The target is a bacterial DUF6915 domain-containing protein.

Target sequence: MAHPYHHAVSSARTFGGQPEEYLPIHNWFDQTKAHLPDVRHRALLHSSFGIFLCEQVFGATLTLATGRQVPVRLIGEQHVREDMGGEIPTVQDWLGDLPLRPWMTRGAARLSEEGT

Starting nanobody, numbered sequentially along the chain: QVQLQESGGGLVQAGGSLRLSCAASGSSSTPYAMGWYRQAPGKEREFVAGINYGGNTNYADSVKGRFTISRDNAKNTVYLQMNSLKPEDTAVYYCAVSTYPIFISLIELSELYNYWGQGTQVTVSS

Here is the predicted structure of the unmutated complex.
């Protein structure tokens, strides 16, 4: 199983600094491996919304030991693209074909009635 | 299993300065957020300042412009530079760390910090 260190190396190569400075951000994206043992764990954070959440946790920028500031959004985009074949899926991309279940569609069933 | 060691407290005259340090050791867990709290005798513990892994900071209104929080991610150490000290700043100052990711907007919530130091006394004489 690939460790997020390879993402940290990519970030250091692209944005400067050392891989260790980036590792907590990349570990954060992959934390969901503990909850699902296959690539579907990525549905939770490997998306444009996951990148938004990354910024909420780490802030807008990462300040390297050199003082250089790197946008956290770019680090997150790099992680997701590296794992998703160059793409950044949306929530719709991940969930758009998810079958509706009774517990999800209770309100939708009411909306599908004629004259509602 | 994170151990926190504060240092830098002491007695100082009003208007003076102190620099507190707190090193986190003993675990491979990332200190996603680090902060300082204080407790004066007979009062509730209150937030002073917090900093996330990215270096983004938040301060209590009572210390803005006088105190500066910073961190050294390589050393897992957080600092509090306290300038223009007032007798009202007299308290035991506690270092706190969260090893869980927390939103930056919640960095002042003490419930989200899972490791705490023993505290260091700061006394500001008038």
């Amino acid at each position: 199983m690939a460790h997020p260190y390879h993402h940290a190396v990519s970030s250091a190569r692209t944005f400067g600094g050392q891989p260790e400075e980036y590792l907590p951000i990349h570990n954060w994206f992959d934390q969901t491996k503990a909850h699902l043992p296959d690539v579907r764990h990525r549905a939770l954070l490997h998306s444009s919304f996951g990148i938004f959440l990354c910024e909420q946790v780490f802030g807008a920028t990462l300040t390297l030991a050199t003082g250089r500031q790197v946008p956290v959004r770019l680090i997150g985009e790099q992680h997701v693209r590296e794992d998703m074949g160059g793409e950044i899926p949306t929530v719709q991309d991940w969930l758009g074909d998810l079958p509706l279940r009774p517990w999800m569609t209770r309100g939708a069933a009411r909306l599908s009635e004629e004259g509602t | 299993q994170v151990q926190l060691q504060e240092s830098g407290g002491g007695l100082v005259q009003a208007g003076g300065s102190l620099r507190l340090s707190c090193a986190a050791s003993g675990s491979s867990s990332t200190p996603y957020a680090m902060g300082w709290y204080r407790q004066a005798p007979g009062k509730e513990r209150e937030f002073v300042a917090g900093i996330n892994y990215g270096g983004n900071t938040n301060y209590a209104d009572s210390v803005k412009g006088r105190f500066t929080i910073s961190r050294d991610n390589a050393k897992n150490t957080v600092y509090l530079q306290m300038n223009s000290l007032k007798p009202e700043d007299t308290a035991v100052y506690y270092c706190a760390v969260s090893t869980y990711p927390i939103f930056i907007s919640l960095i002042e919530l003490s419930e989200l910090y899972n490791y705490w130091g023993q505290g260091t006394q700061v006394t500001v004489s008038s």

The structures and effects described here come from a structural model, so they are plausible predictions that no experiment has verified.

## Mutant 1: position 53

The first mutation is Y to F at position 53, in the nanobody's CDR2. Y53 lies against the target's P24, F58 and L62 and hydrogen bonds to the backbone of E21.

Predicted binding is weaker, and the starting design remains the baseline. The model cannot place the mutant with confidence. Phenylalanine keeps the ring but lacks the hydroxyl, which suggests that the bond to E21 helps anchor this residue.

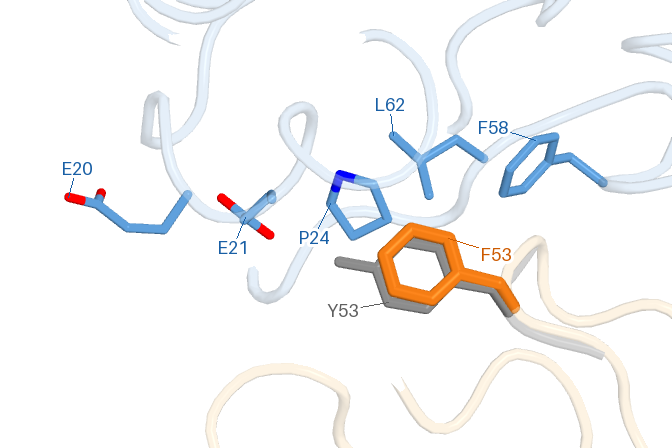
Y to F at position 53 near E21, P24, F58 and L62, with the old side chain gray, the new one orange and target residues blue. In every panel, a dashed line is a polar contact in that particular model; the description keeps to bonds found in a majority of the models.

## Mutant 2: position 104

In CDR3, the mutation is I to L at position 104. I104 forms a backbone-to-backbone hydrogen bond with the target's Q56.

Predicted binding is about the same, so the baseline stays. L104 makes the same bond, and leucine is probably close enough to isoleucine in size and hydrophobicity to stand in for it.

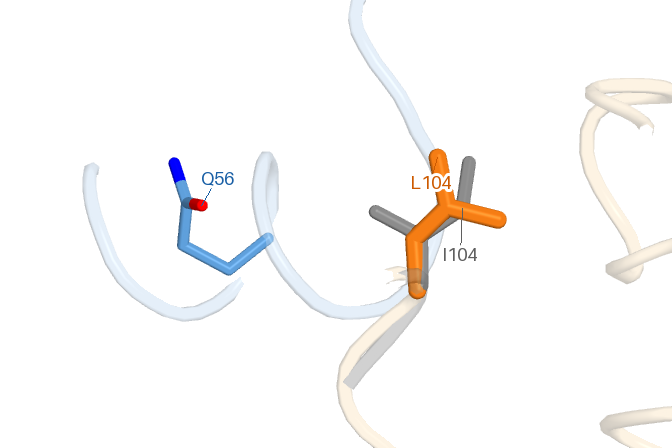
I to L at position 104, beside the target's Q56.

## Mutant 3: position 54

This mutant carries G to H at position 54, in CDR2. The backbone of G54 hydrogen bonds to that of T63, in a target strand.

By the model, it is far less likely to bind, and it is set aside. No reliable pose emerges. Glycine lets two backbones approach closely, and a histidine ring probably finds no room between them.

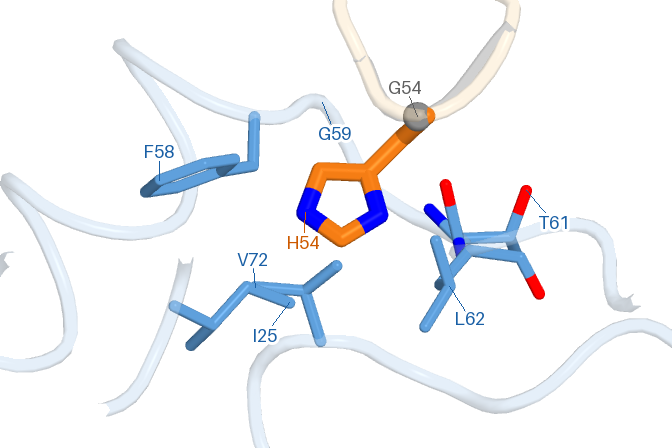
G to H at position 54, with the mutant overlaid on the baseline pose near the target's F58, T61 and L62.

## Mutant 4: positions 52 and 100

Two mutations come together: N to S at position 52, in CDR2, and Y to P at position 100, in CDR3. N52 rests on the target's F58 and hydrogen bonds to the backbones of V57 and F58. Y100 has no lasting contact with the target.

Predicted binding is stronger, and the pair becomes the baseline. S52 keeps only the bond to F58, and P100 has no steady contact either. Elsewhere, the nanobody's Y32 gains packing against the target's W28 and V57, and its G54 gains a backbone bond with F58. The smaller serine may let CDR2 settle closer, or proline may stiffen CDR3, but neither mutation can be credited alone.

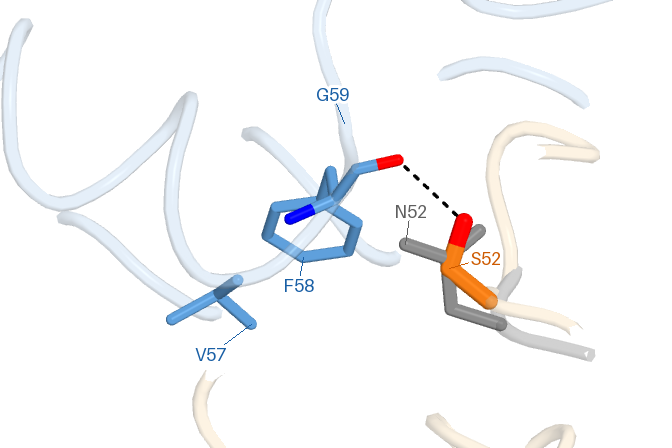
N to S at position 52, beside the target's V57, F58 and G59.

## Mutant 5: positions 52 and 101

Here the mutations are S to N at position 52 and P to Y at position 101, in CDR3. S52 bonds to the backbone of the target's F58, while P101 sits against W28 and V57.

This mutant is much less likely to bind, by the model, and neither mutation is kept. Its placement is uncertain. Tyrosine may be too large for the spot that proline fills, but the return to asparagine could also contribute.

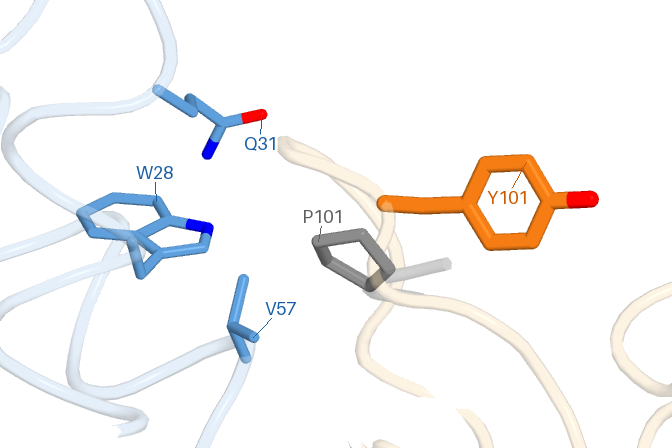
P to Y at position 101, near the target's W28, Q31 and V57.

## Mutant 6: position 57

The mutation is T to A at position 57 of the nanobody, in CDR2. This threonine makes no steady contact with the target.

The model finds the mutant more likely to bind, and A57 joins the baseline. Alanine has no regular contact either, so the contacts do not explain the gain. An indirect effect on the shape of CDR2 is possible.

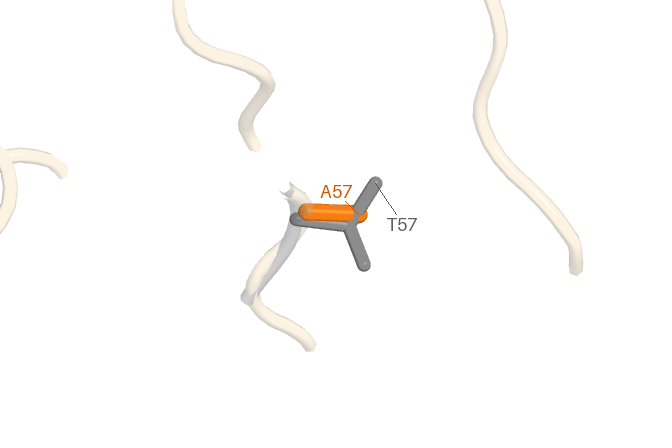
T to A at position 57, with no target residue close enough to draw.

## Mutant 7: position 52

Now take S to H at position 52. The baseline serine hydrogen bonds to the backbone of the target's F58.

Predicted binding is far weaker, and serine stays. H52 only grazes V57 and F58, without the hydrogen bond, and the nanobody's Y32 loses its packing on the target's W28. The ring is probably too bulky for a place that accommodates serine or asparagine, and may disturb the neighboring loop.

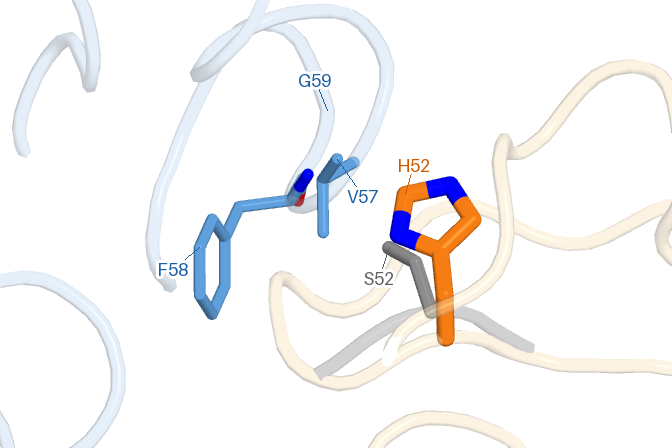
S to H at position 52, next to the target's V57, F58 and G59.

## Mutant 8: position 56

This mutant has N to Y at position 56 of the nanobody, in CDR2. In the baseline, N56 touches the target's G59 and hydrogen bonds to the backbone of T61.

Predicted binding is stronger, so Y56 is carried forward. The tyrosine merely brushes G59 and loses the bond to T61, while the nanobody's I104 gains packing against G59. The benefit may come from a small shift in how the loops sit. A hydrogen bond can be given up without a net cost.

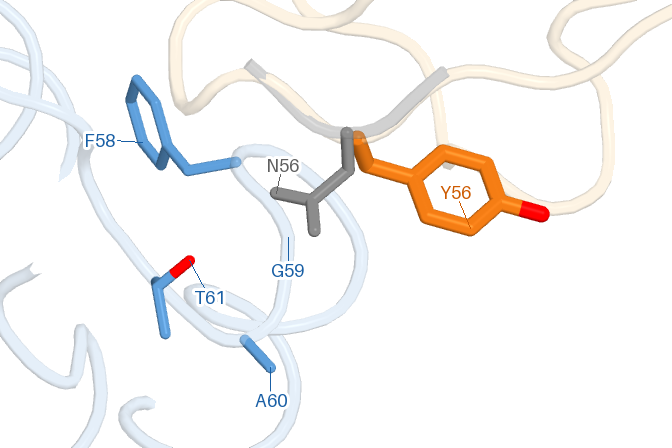
N to Y at position 56, near the target's F58, G59, A60 and T61.

## Mutant 9: position 54

Consider G to S at position 54. The backbone of G54 now bonds with the backbones of the target's F58 and T63, and also with the T63 side chain.

By the model, the mutant is far less likely to bind, and glycine is retained. S54 keeps the backbone pairing with T63, bonds to the backbones of F58 and T61, and presses on F58 and L62. In the nanobody, Y53 gains packing on the target's E21 and I104 on F58, but S52 loses its bond to F58 and Y32 loses W28. Even a small side chain seems to force a rearrangement whose new contacts do not repay the losses.

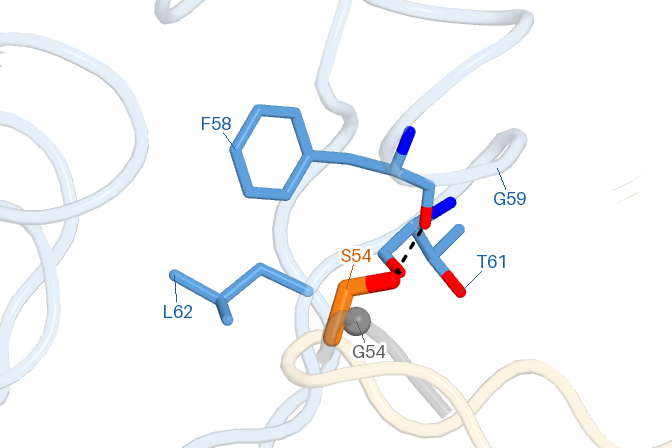
G to S at position 54, among the target's F58, G59, T61 and L62.

## Mutant 10: position 53

The mutation is Y to K at position 53. The tyrosine bonds to the target's E21 backbone and packs against P24, F58 and L62.

Predicted binding is much weaker, leaving the baseline unchanged. The nanobody adopts a different pose, with K53 against the target's E87. A flexible, charged chain probably cannot replace a flat ring on the original hydrophobic patch, even with glutamates nearby.

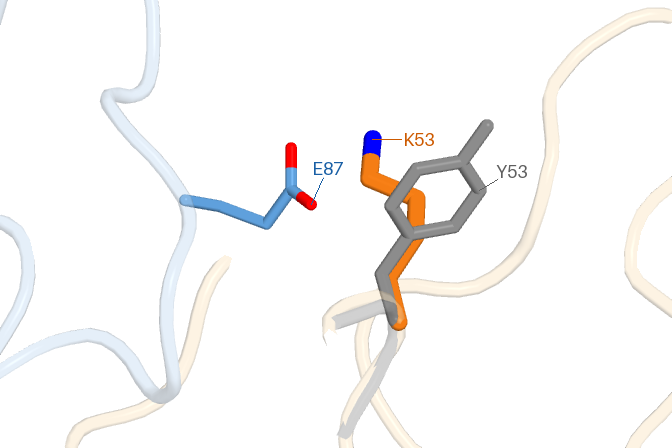
Y to K at position 53 near the target's E87, with the baseline nanobody overlaid on the mutant's pose.

## Mutant 11: position 104

This mutant carries I to H at position 104. Along with its backbone bond to the target's Q56, I104 now packs against Q56 and G59.

It is far less likely to bind, by the model, and isoleucine stays. H104 makes the same contacts, so they do not account for the drop. Perhaps a polar, flat ring suits this spot less well than a branched aliphatic chain.

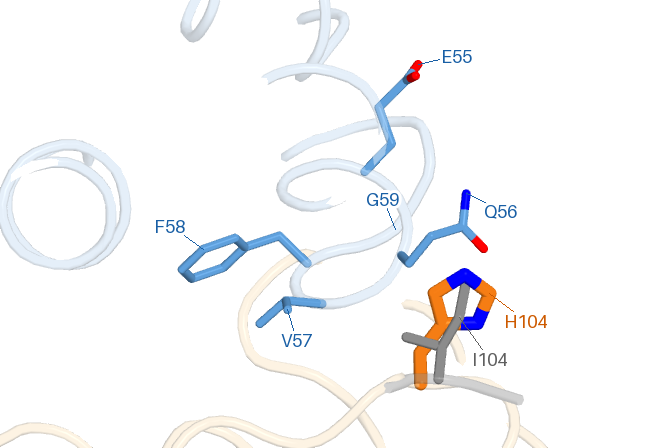
I to H at position 104, beside the target's E55 through G59.

## Mutant 12: position 104

At the same site, the mutation is I to N at position 104. Again, the isoleucine bonds to the target's Q56 backbone and lies against Q56 and G59.

Predicted binding is far weaker, and the mutation is dropped. N104 keeps the backbone bond and the packing on Q56, and adds hydrogen bonds to the backbones of E55 and Q56. It no longer covers G59, and the nanobody's G54 loses its bond to the T63 side chain. Since leucine is tolerated and histidine is not, hydrophobic character seems more valuable here than extra polar bonds.

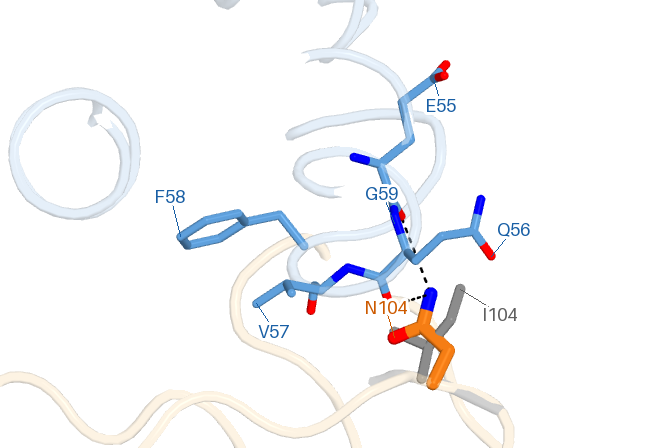
I to N at position 104, near the target's E55, Q56 and G59.

## Mutant 13: position 54

In CDR2, the mutation is G to P at position 54. G54 uses its backbone to hydrogen bond with the target's F58 and T63.

The model rates this mutant much less likely to bind, so the baseline holds. It has no dependable pose. Proline adds bulk, restricts the backbone and removes the amide hydrogen, any of which could spoil the close approach that glycine allows.

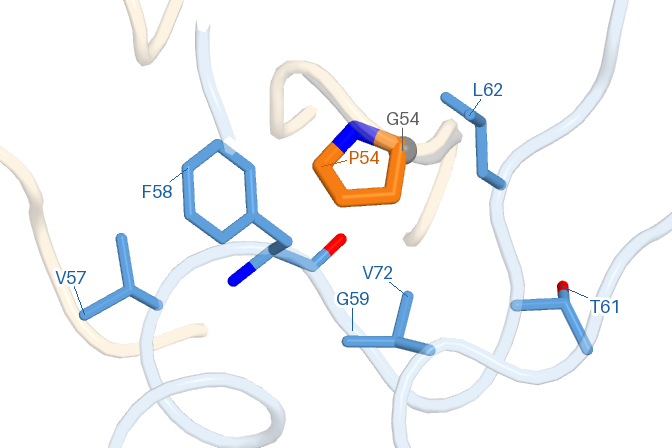
G to P at position 54, with the mutant overlaid on the baseline pose near the target's F58, G59, T61 and L62.

## Mutant 14: position 102

This mutant has I to V at position 102, in CDR3. I102 makes only glancing contact with the target's Q56 and V57.

Predicted binding is essentially unchanged, and the baseline keeps isoleucine. V102 skims the same residues, so the missing carbon probably contributes little to the interface.

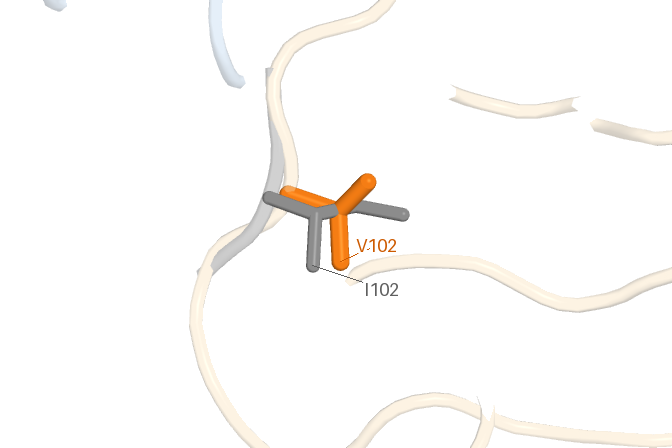
I to V at position 102, with no target residue near enough to draw.

## Mutant 15: positions 32 and 52

The mutations are Y to F at position 32, in CDR1, and S to N at position 52. Y32 packs against the target's W28, V57 and F58, and S52 bonds to the F58 backbone.

Predicted binding is far weaker, and both mutations are discarded. The model settles on no clear pose. The lost hydroxyl, the larger residue at 52, or both could be responsible. The starting design does dock with N52, so asparagine is not excluded in every context.

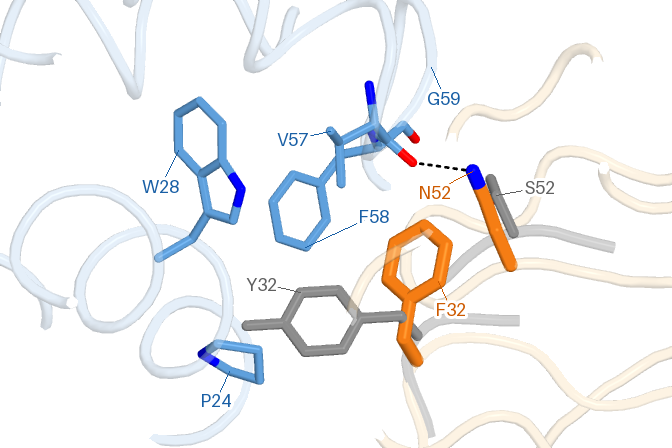
Y to F at position 32 and S to N at position 52, near the target's P24, W28, V57 and F58.

## Mutant 16: positions 54 and 104

This mutant combines G to I at position 54 with I to Q at position 104. G54 bonds to the target's F58 and T63, while I104 bonds to Q56 and packs against Q56 and G59.

By the model, it is far less likely to bind, and the baseline stands. The pose is unresolved. Either mutation could be the cause, since the other side chains tried at 54 and the polar ones tried at 104 each sharply weaken predicted binding alone.

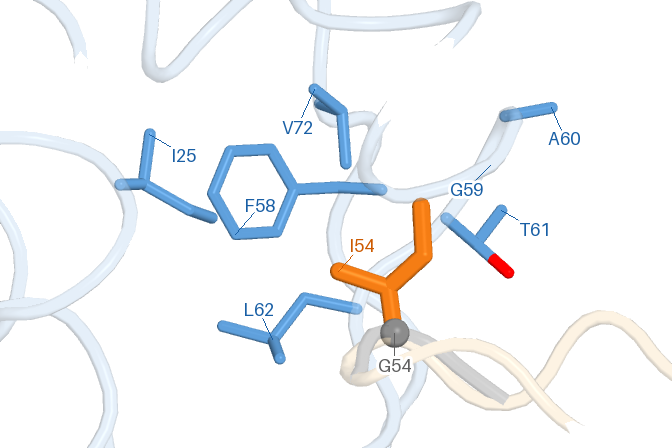
G to I at position 54, with the mutant overlaid on the baseline pose near the target's F58, T61 and L62.

## The resulting design and the target's preferences

The best design is mutant 8, which carries N to S at position 52, N to Y at position 56, T to A at position 57 and Y to P at position 100. Its predicted binding is far stronger than that of the start, and its interface is modelled with confidence.

Final sequence: QVQLQESGGGLVQAGGSLRLSCAASGSSSTPYAMGWYRQAPGKEREFVAGISYGGYANYADSVKGRFTISRDNAKNTVYLQMNSLKPEDTAVYYCAVSTPPIFISLIELSELYNYWGQGTQVTVSS

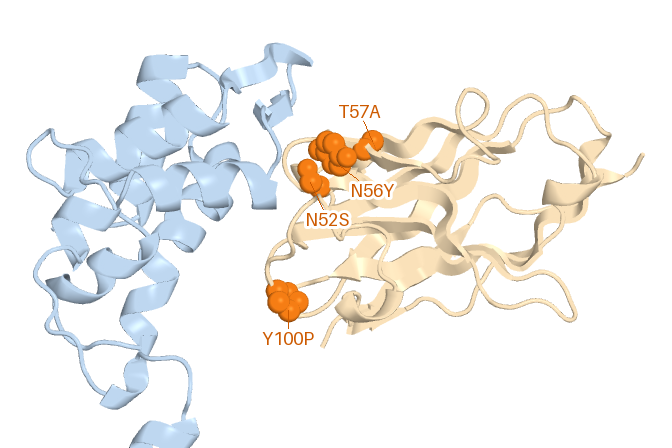
The final complex, with the target pale blue, the nanobody pale orange and side chains that differ from the start as orange spheres.

The target offers a largely hydrophobic helical surface, bordered by exposed backbone from Q56 to T63. In the nanobody's CDR2, the predictions favor tyrosine at 53, reaching the target's E21 while covering P24, F58 and L62. They favor glycine at 54 for close backbone pairing with F58 and T63, and a small hydrogen-bonding residue at 52.

In CDR3, they favor isoleucine, or probably leucine, at 104, against the target's Q56 and G59. The nanobody's Y32, P101 and F103 together cover the target's W28, L53, Q56, V57 and F58, although none is tested alone. At the margins, the nanobody's Y56 and A57 help despite little or no contact, and position 102 accepts valine.

The predictions argue against adding a side chain at 54, placing a bulky ring at 52, losing the tyrosine at 53 or making 104 polar, even when the change brings new hydrogen bonds.